A binder for this site on a putative ArsR family transcriptional regulator faces a mixed chemical problem. The surface is mostly helical, with leucines and aromatic rings lying among arginines and acidic side chains, so nonpolar groups must be covered without stranding the neighboring charges away from water. All structures here are computer models, and every effect on binding is a prediction drawn from them rather than a measurement.

Target sequence: MTMTDTDTDLDAAFAALGDRTRRAIVSQLARGEATVGELAEPFDLTHQAVSRHVGILRRCGLIRQRVDGQRRPCQLNVERLQELTGWINEQRREWESRLRRLDTHLATLLQDTQPEDTQLEGTRPEDAQAEEQSR

Starting binder, 66 residues: MSFKELLANPEKFDEFWEAAMEFRELLEKAAKEGGGDEDAFEIFAKDPEDRKKYSKISKIFEKLDS

Predicted starting complex, target first:
């Protein structure tokens, strides 16, 4: 039962955000909670169309909906959104750090040797870093 | 920009999301080519086309980080 709790849930949330309208709804809710009716006005969509999008977002856990008297305001599940982006941002930071360390190490080796031919390499680990290491 | 500010700006959120999906594809490609055994960065670093793609992605992330 563990795959459904982890991989399937995240895959569904990633797929839900493939739709531009659903991303726009997320952006609107980032600015404050809103009912389906309140969401429908900025997008010039029917209540039915917005309700369908909200249903998709709610089923994959990206938004919550509560009952407040006669109102059913939607709000972002910020923790869920942070799960989606957190893994990406963690990998991104890891790769950027390793690229910076690779660039620094290469610069140190070039200072010791100063080979002129390294400026002419056609392939670089990263375009900006390789260019900076050319003398 | 903070994560909340990014989410609240639909144009920036779209830009971030597209870059994130391209990066996820690079990560998945590197993991698949390594067979799950080895460091995805090491696999990625050997492929010059993937390095160029990541360079473009990284510039978008840096712009959005402000």
């Amino acid at each position: 039962m563990t795959m459904t709790d982890t991989d399937t849930d995240l895959d569904a949330a990633f797929a839900a955000l493939g739709d531009r309208t659903r991303r726009a709804i997320v952006s609107q809710l980032a600015r404050g909670e809103a009912t389906v009716g309140e969401l429908a006005e900025p997008f010039d969509l029917t209540h039915q169309a917005v309700s369908r999008h909200v249903g998709i977002l709610r089923r994959c856990g990206l938004i919550r909906q509560r009952v407040d008297g006669q109102r059913r305001p939607c709000q972002l599940n910020v923790e869920r959104l942070q799960e989606l982006t957190g893994w990406i941002n963690e990998q991104r930071r890891e790769w950027e750090s390793r690229l910076r360390r690779l660039d620094t190490h290469l610069a140190t080796l070039l200072q010791d040797t100063q080979p002129e031919d390294t400026q002419l390499e056609g392939t670089r680990p990263e375009d900006a870093q390789a260019e900076e290491q050319s003398r | 920009m903070s994560f909340k500010e990014l989410l609240a700006n639909p144009e920036k959120f779209d830009e971030f999301w597209e870059a994130a999906m391209e990066f996820r594809e690079l990560l998945e490609k590197a993991a698949k080519e390594g067979g799950g055994d080895e460091d995805a960065f090491e696999i990625f670093a050997k492929d010059p086309e993937d390095r160029k793609k990541y360079s473009k992605i990284s510039k978008i992330f840096e712009k959005l980080d402000s």

The binder has four helices. Its first meets the target around S27, R31 and L81, its second runs from target R23 past F14 and I88 to W95, and its third and fourth lie against the target stretch from R92 to L99. Each mutant is made from the best design so far and compared with it. Mutated positions always belong to the binder.

## Mutant 1

With A to S at position 20 and F to M at position 41, the design ranks about the same. Serine rests against target I88, which alanine only grazes. Methionine covers target W95, R98 and L99 as phenylalanine does, suggesting that a flexible nonpolar chain can stand in for the ring. Neither mutation is kept.

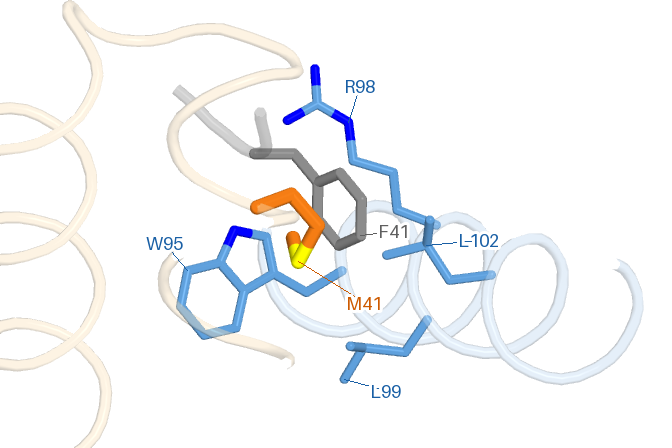
F to M at position 41 beside target W95, R98, L99 and L102, with the old side chain gray, the new one orange and target residues blue. In every panel, a dashed line is a polar contact in that particular model; the discussion ignores those that don't recur across predictions.

## Mutant 2

Changing F to L at position 23 and E to S at position 62 is predicted to diminish binding. The phenylalanine in helix 2 spans target I88, Q91, R92 and W95, whereas leucine reaches only I88. Position 62 loses just a marginal contact with target R92. The smaller footprint at 23 is the likelier cause, although the mutations are not separated.

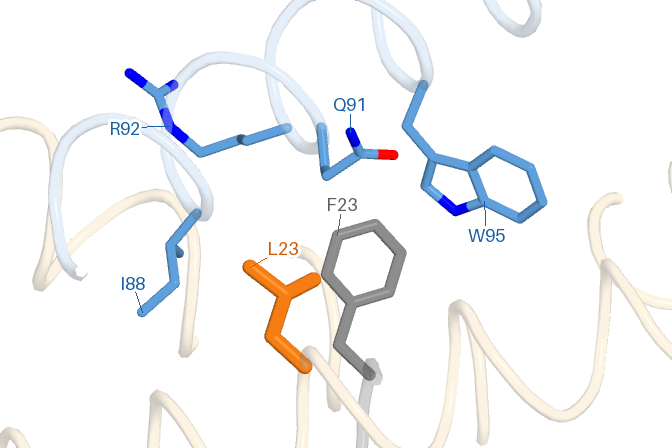
F to L at position 23, with target I88, Q91, R92 and W95.

## Mutant 3

P to E at position 10 leaves predicted affinity essentially unchanged. Glutamate, near the start of helix 2, keeps proline's contact with target S27, adds A24 and forms a salt bridge with R31. An exposed ion pair may barely repay the cost of shedding water, and proline stays.

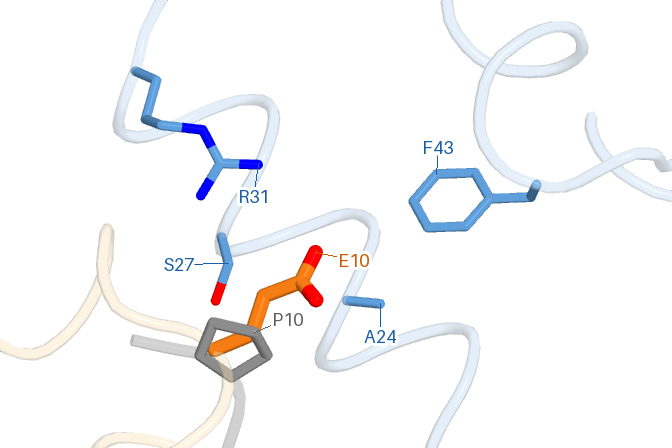
P to E at position 10, with target A24, S27, R31 and F43.

## Mutant 4

R to K at position 51 makes no appreciable difference to the ranking. This helix 4 position keeps its positive charge, and neither side chain holds a steady target contact. Elsewhere, binder F41 leaves target W95, R98 and L99 while helix 2 gains contacts, shifts that may offset each other. The mutation is set aside.

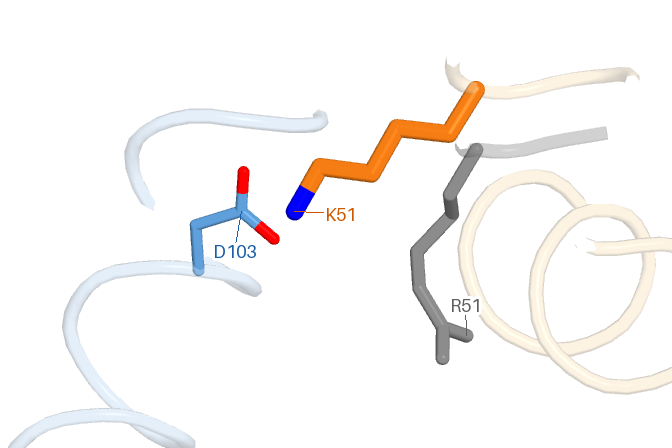
R to K at position 51, with target D103 and the old binder overlaid on the new pose.

## Mutant 5

Computed binding goes down sharply with F to E at position 13 and F to Y at position 41. The original rings lie against target R23 and V26, and against W95, R98 and L99, respectively. The mutant cannot be placed reliably on the target, so its contacts are unknown. Burying a carboxylate beside target V26 is a plausible penalty, but the added hydroxyl at 41 could also contribute.

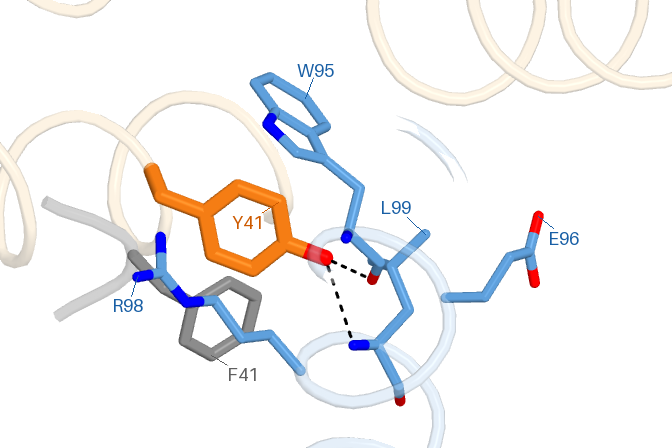
F to Y at position 41, with target W95, E96, R98 and L99.

## Mutant 6

A single mutation, F to L at position 13, ranks level with the best design so far. Leucine preserves the packing against target R23 and V26, and nearby binder W17 gains target L84 and I88. Position 13 appears to need nonpolar bulk more than aromaticity. With no advantage, the leucine is not retained.

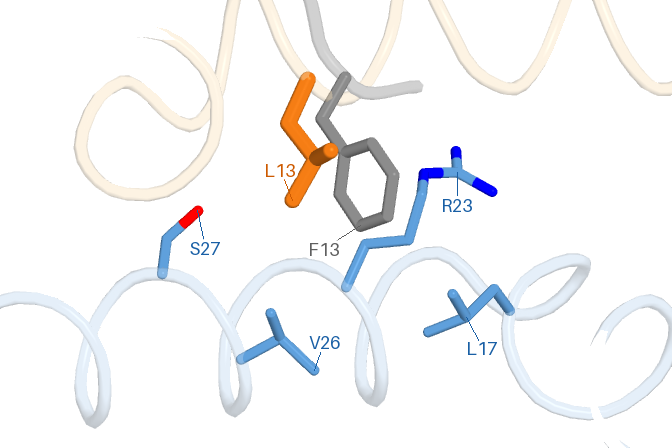
F to L at position 13, with target L17, R23, V26 and S27.

## Mutant 7

R to P at position 51 ranks lower. Neither residue contacts the target steadily, but farther along helix 4, binder Y54 and S58 lose their hydrogen bonds to target E96, and Y54 leaves W95. Proline lacks an amide hydrogen and restricts the backbone, so it may disturb the helix in a way that lysine does not.

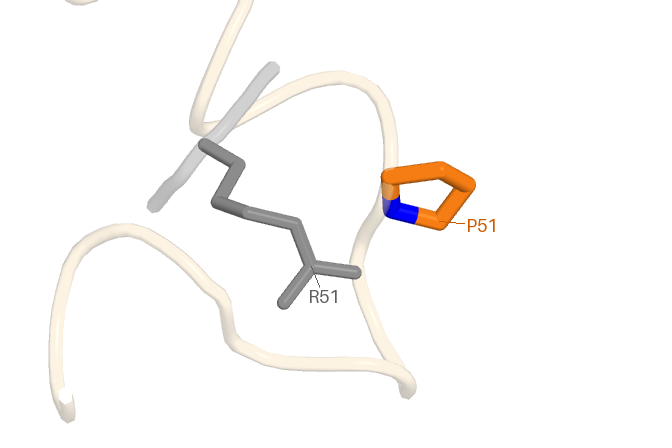
R to P at position 51, with the old binder overlaid on the new pose and no target residue near enough to draw.

## Mutant 8

Pairing F to K at position 44 with R to K at position 51 has no clear effect on computed binding. Lysine 44, in helix 3, only brushes the target W95 that phenylalanine packs against, and position 51 remains unengaged. Binder L26 now meets W95, which may compensate, while helix 4 loses polar links to target E96 and R92. Neither mutation is adopted.

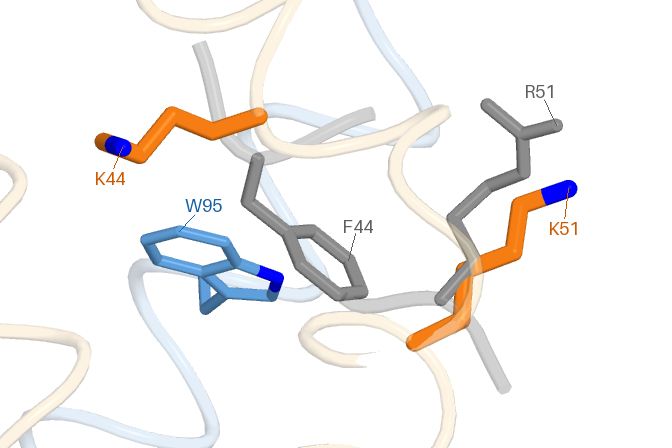
F to K at position 44 and R to K at position 51, with target W95 and the old binder overlaid on the new pose.

## Mutant 9

Predicted affinity holds steady with F to Y at position 61 and D to H at position 65. Phenylalanine touches target R92 alone, whereas tyrosine also covers T85, I88 and N89 and hydrogen bonds to T85. Histidine, however, gives up the salt bridge to target R92, and binder Y54 and S58 lose their bonds to E96. Gains and losses may cancel, and the starting design remains in place.

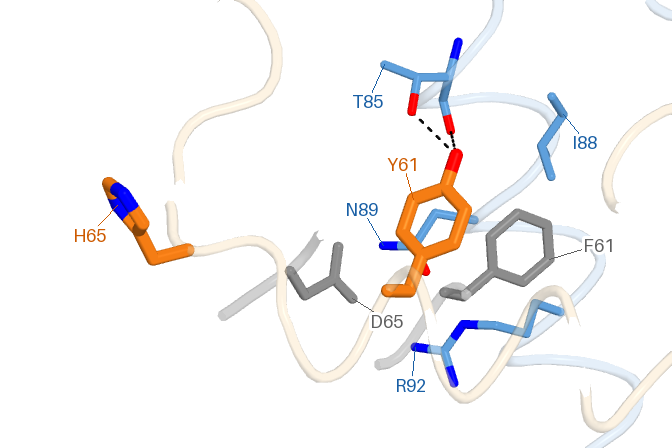
F to Y at position 61 and D to H at position 65, with target T85, I88, N89 and R92 and the old binder overlaid on the new pose.

## Mutant 10

E to D at position 18 together with M to I at position 21 is predicted to boost binding. Both lie in helix 2. Glutamate has no steady partner, but the shorter aspartate forms salt bridges with target R20 and R23. Isoleucine keeps methionine's contact with target F14 and adds G18, where the absence of a side chain leaves room for a branched neighbor. Helix 1 also shifts, trading backbone bonds to target S27 and R31 for packing on A30 and L76. Either mutation could account for the gain, and both are carried forward in the new best design so far.

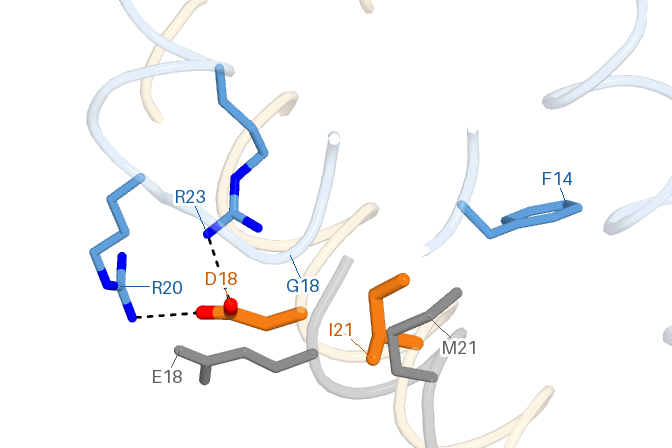
E to D at position 18 and M to I at position 21, with target F14, G18, R20 and R23.

## Mutant 11

The combination of W to M at position 17 and Y to L at position 54 ranks about even with the best design so far. Methionine retains target F14, L17, R23 and L84, losing L81. Leucine cannot hydrogen bond to target E96 and exchanges L99 for R92, but still covers W95. Much of the nonpolar packing survives, which may explain the tolerance. Neither mutation is kept.

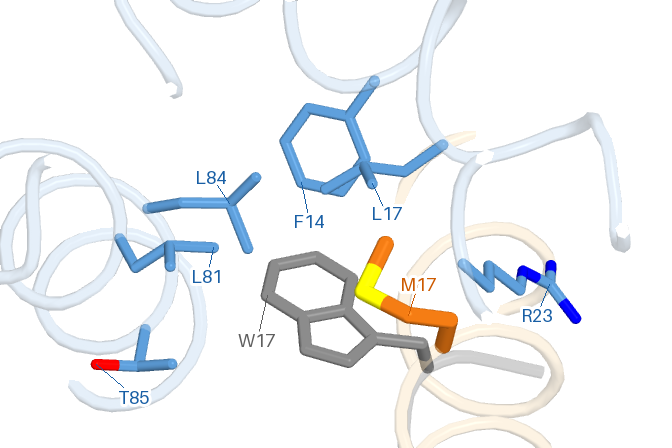
W to M at position 17, with target F14, L17, R23, L81, L84 and T85.

## Mutant 12

With R to Y at position 24, computed binding goes up. Arginine, in helix 2, forms a salt bridge with target D11 and lies against F14 and W87. Tyrosine keeps these neighbors, extends to target M3 and L10, and hydrogen bonds to both the side chain and backbone of D11. A ring probably suits this largely nonpolar patch better than a charged group, while the hydroxyl still offers the aspartate a partner. This mutant becomes the best design so far.

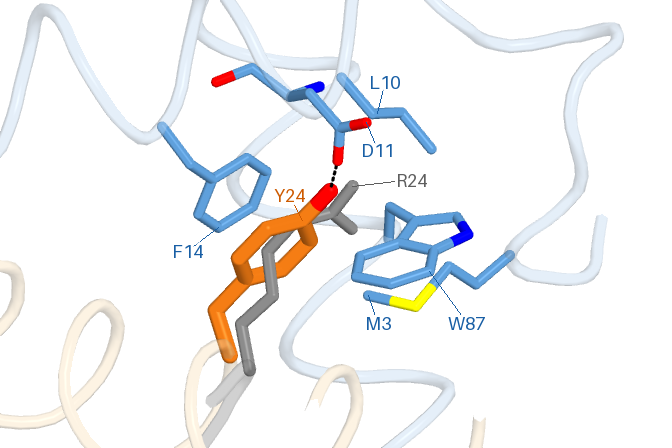
R to Y at position 24, with target M3, L10, D11, F14 and W87.

## Mutant 13

F to W at position 3 and I to M at position 21 together rank far worse. In helix 1, phenylalanine sits among target V78, L81, Q82 and T85, but tryptophan holds only V78 and Q82, perhaps because it is too large to settle in. Restoring methionine at 21 loses target L17, and binder Y24 loses its bond to the D11 backbone. The drop cannot be assigned to one mutation.

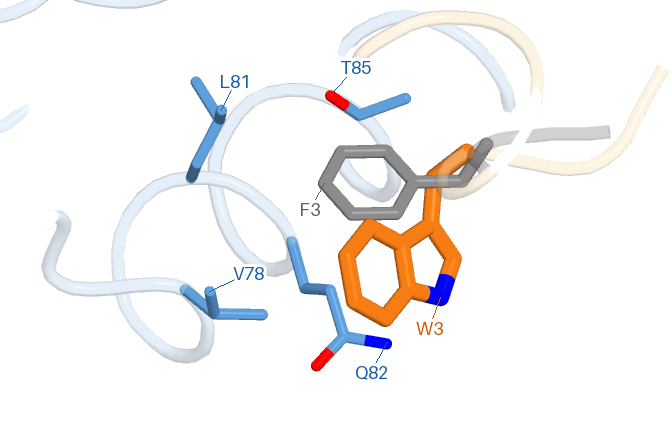
F to W at position 3, with target V78, L81, Q82 and T85.

## Mutant 14

Predicted affinity is lower for F to Y at position 3 combined with W to M at position 17. Tyrosine loses target L81 and T85, and methionine no longer reaches L81, L84 and T85 as tryptophan does. Binder I21 also slips off target L17 and G18. Both mutations thus uncover the same target helix, and their shares are unresolved here.

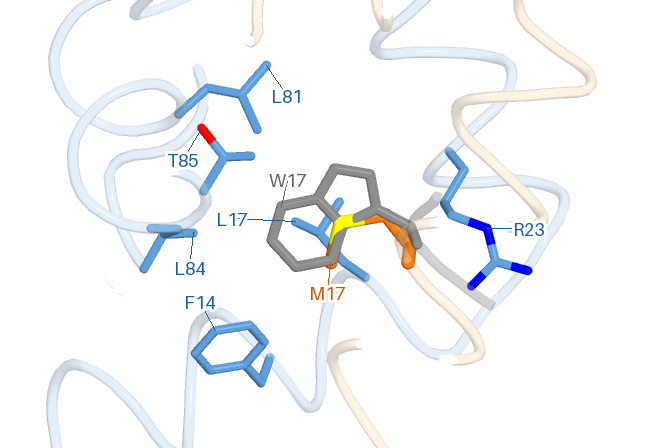
W to M at position 17, with target F14, L17, R23, L81, L84 and T85.

## Mutant 15

On its own, F to Y at position 3 also ranks lower. The ring again keeps target V78 and Q82 but leaves L81 and T85, and binder L7 takes up contact with L81. This mutation alone is therefore enough to lower the rank. Since tryptophan loses the same contacts, the recess probably has little room for anything larger or more polar than phenylalanine.

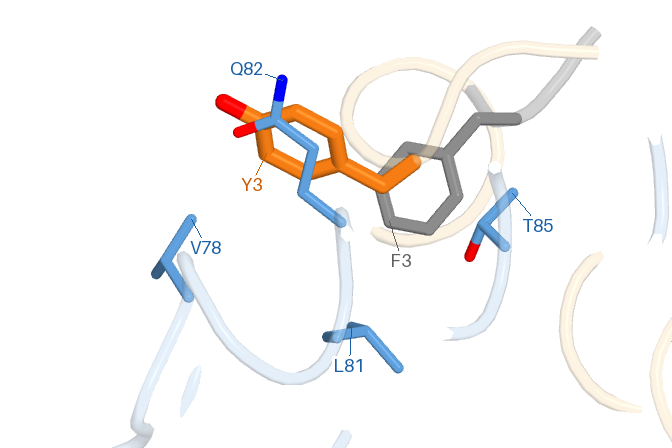
F to Y at position 3, with target V78, L81, Q82 and T85.

## Mutant 16

Introducing K to I at position 4 and Y to L at position 54 is predicted to diminish binding. Isoleucine reaches target V78, which lysine does not, but binder F3 loses that same contact. Leucine again forfeits the E96 hydrogen bond and L99 packing on the target, and binder D18 parts from target R20. Because leucine 54 is tolerated in mutant 11, competition around V78 may contribute, though the backgrounds differ.

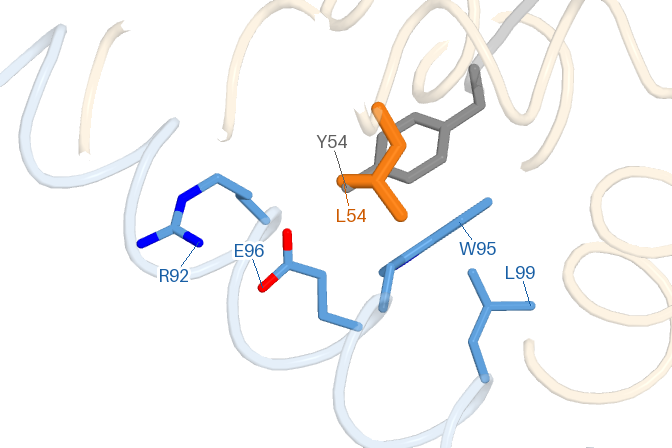
Y to L at position 54, with target R92, W95, E96 and L99.

## Mutant 17

Computed binding goes down with P to E at position 10 and W to M at position 17. Glutamate adds target A24 to S27, this time without a salt bridge to R31. Methionine gives up target L81, L84 and T85, and binder I21 loses target F14 and L17. Each mutation appears in an earlier neutral mutant, so their cost seems to depend on context, with thinner packing along helix 2 a likely factor.

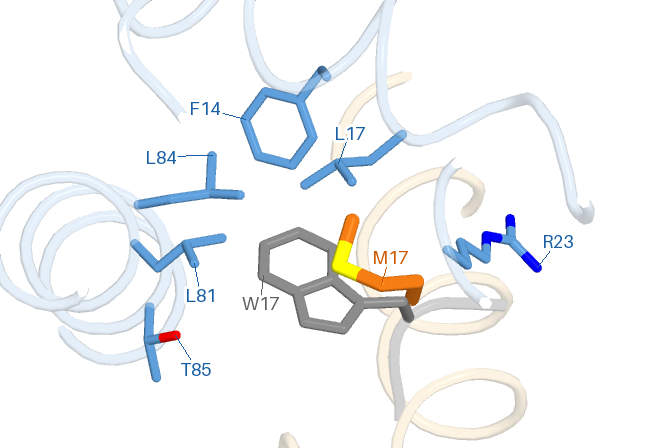
W to M at position 17, with target F14, L17, R23, L81, L84 and T85.

## Mutant 18

The mutant carrying Y to N at position 24 and D to E at position 39 ranks much lower. Asparagine touches only target F14, abandoning M3, L10, W87 and the hydrogen bonds to D11. In the loop before helix 3, glutamate fails to keep aspartate's salt bridge with target R98. The loss at 24 agrees with a need for length and bulk there, but both mutations may matter.

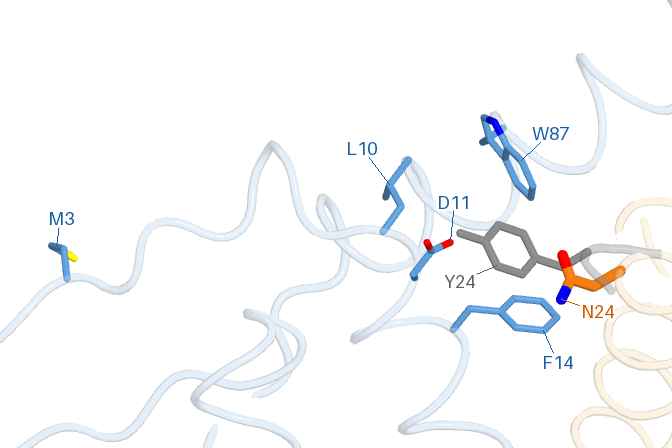
Y to N at position 24, with target M3, L10, D11, F14 and W87.

## Mutant 19

L to A at position 26 is predicted to diminish binding greatly. Leucine makes only glancing contact with target W95 and alanine has no steady contact, so direct packing does not explain the size of the effect. Elsewhere, binder F3 leaves target V78, Y24 loses its bond to the D11 backbone, and D39 parts from R98. The leucine may support the binder's own core and thereby hold these distant groups in register.

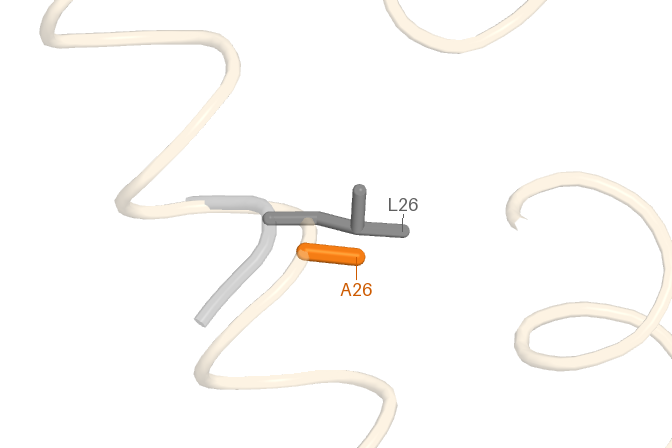
L to A at position 26, with no target residue near enough to draw.

## The final design

The best design overall is mutant 12, which ranks far higher than the start and has a confidently modeled interface. It carries E to D at position 18, M to I at position 21 and R to Y at position 24, all in helix 2.

Final sequence: MSFKELLANPEKFDEFWDAAIEFYELLEKAAKEGGGDEDAFEIFAKDPEDRKKYSKISKIFEKLDS

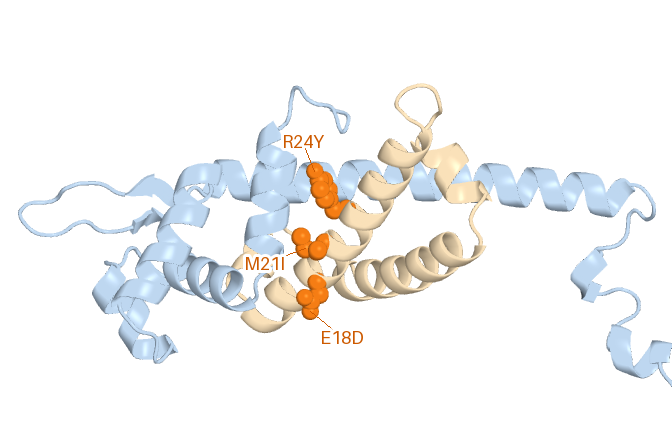
The final complex, with the target pale blue, the binder pale orange and side chains that differ from the start as orange spheres.

## What the predictions favor

The predictions favor a second helix that lays large nonpolar side chains along the target, with polar groups at the margins. Position 24 gives the clearest evidence, favoring a tyrosine that covers target M3, L10, F14 and W87 while hydrogen bonding to D11. Aspartate at 18, facing target R20 and R23, and isoleucine at 21, over target F14 and G18, are favored as a pair. Binder W17 and F23 span broad patches, and smaller replacements cover less, although methionine at 17 is tolerated in one combination.

Beyond that helix, position 3 favors phenylalanine against target L81 and T85. Binder F41, F44 and Y54 cover target W95 and L99, while Y54 and S58 bond to E96, and D39 and D65 pair with R98 and R92. Some latitude exists, since leucine at 13 and methionine at 41 are accepted in the starting background.

The models argue against enlarging the ring at 3, placing proline at 51 and trimming leucine 26, even though the last two positions hardly touch the target in those comparisons. Paired mutants add caution about a charge at 13 or a short side chain at 24. An extra exposed salt bridge need not raise predicted affinity, and the favored designs combine polar contacts with close nonpolar packing.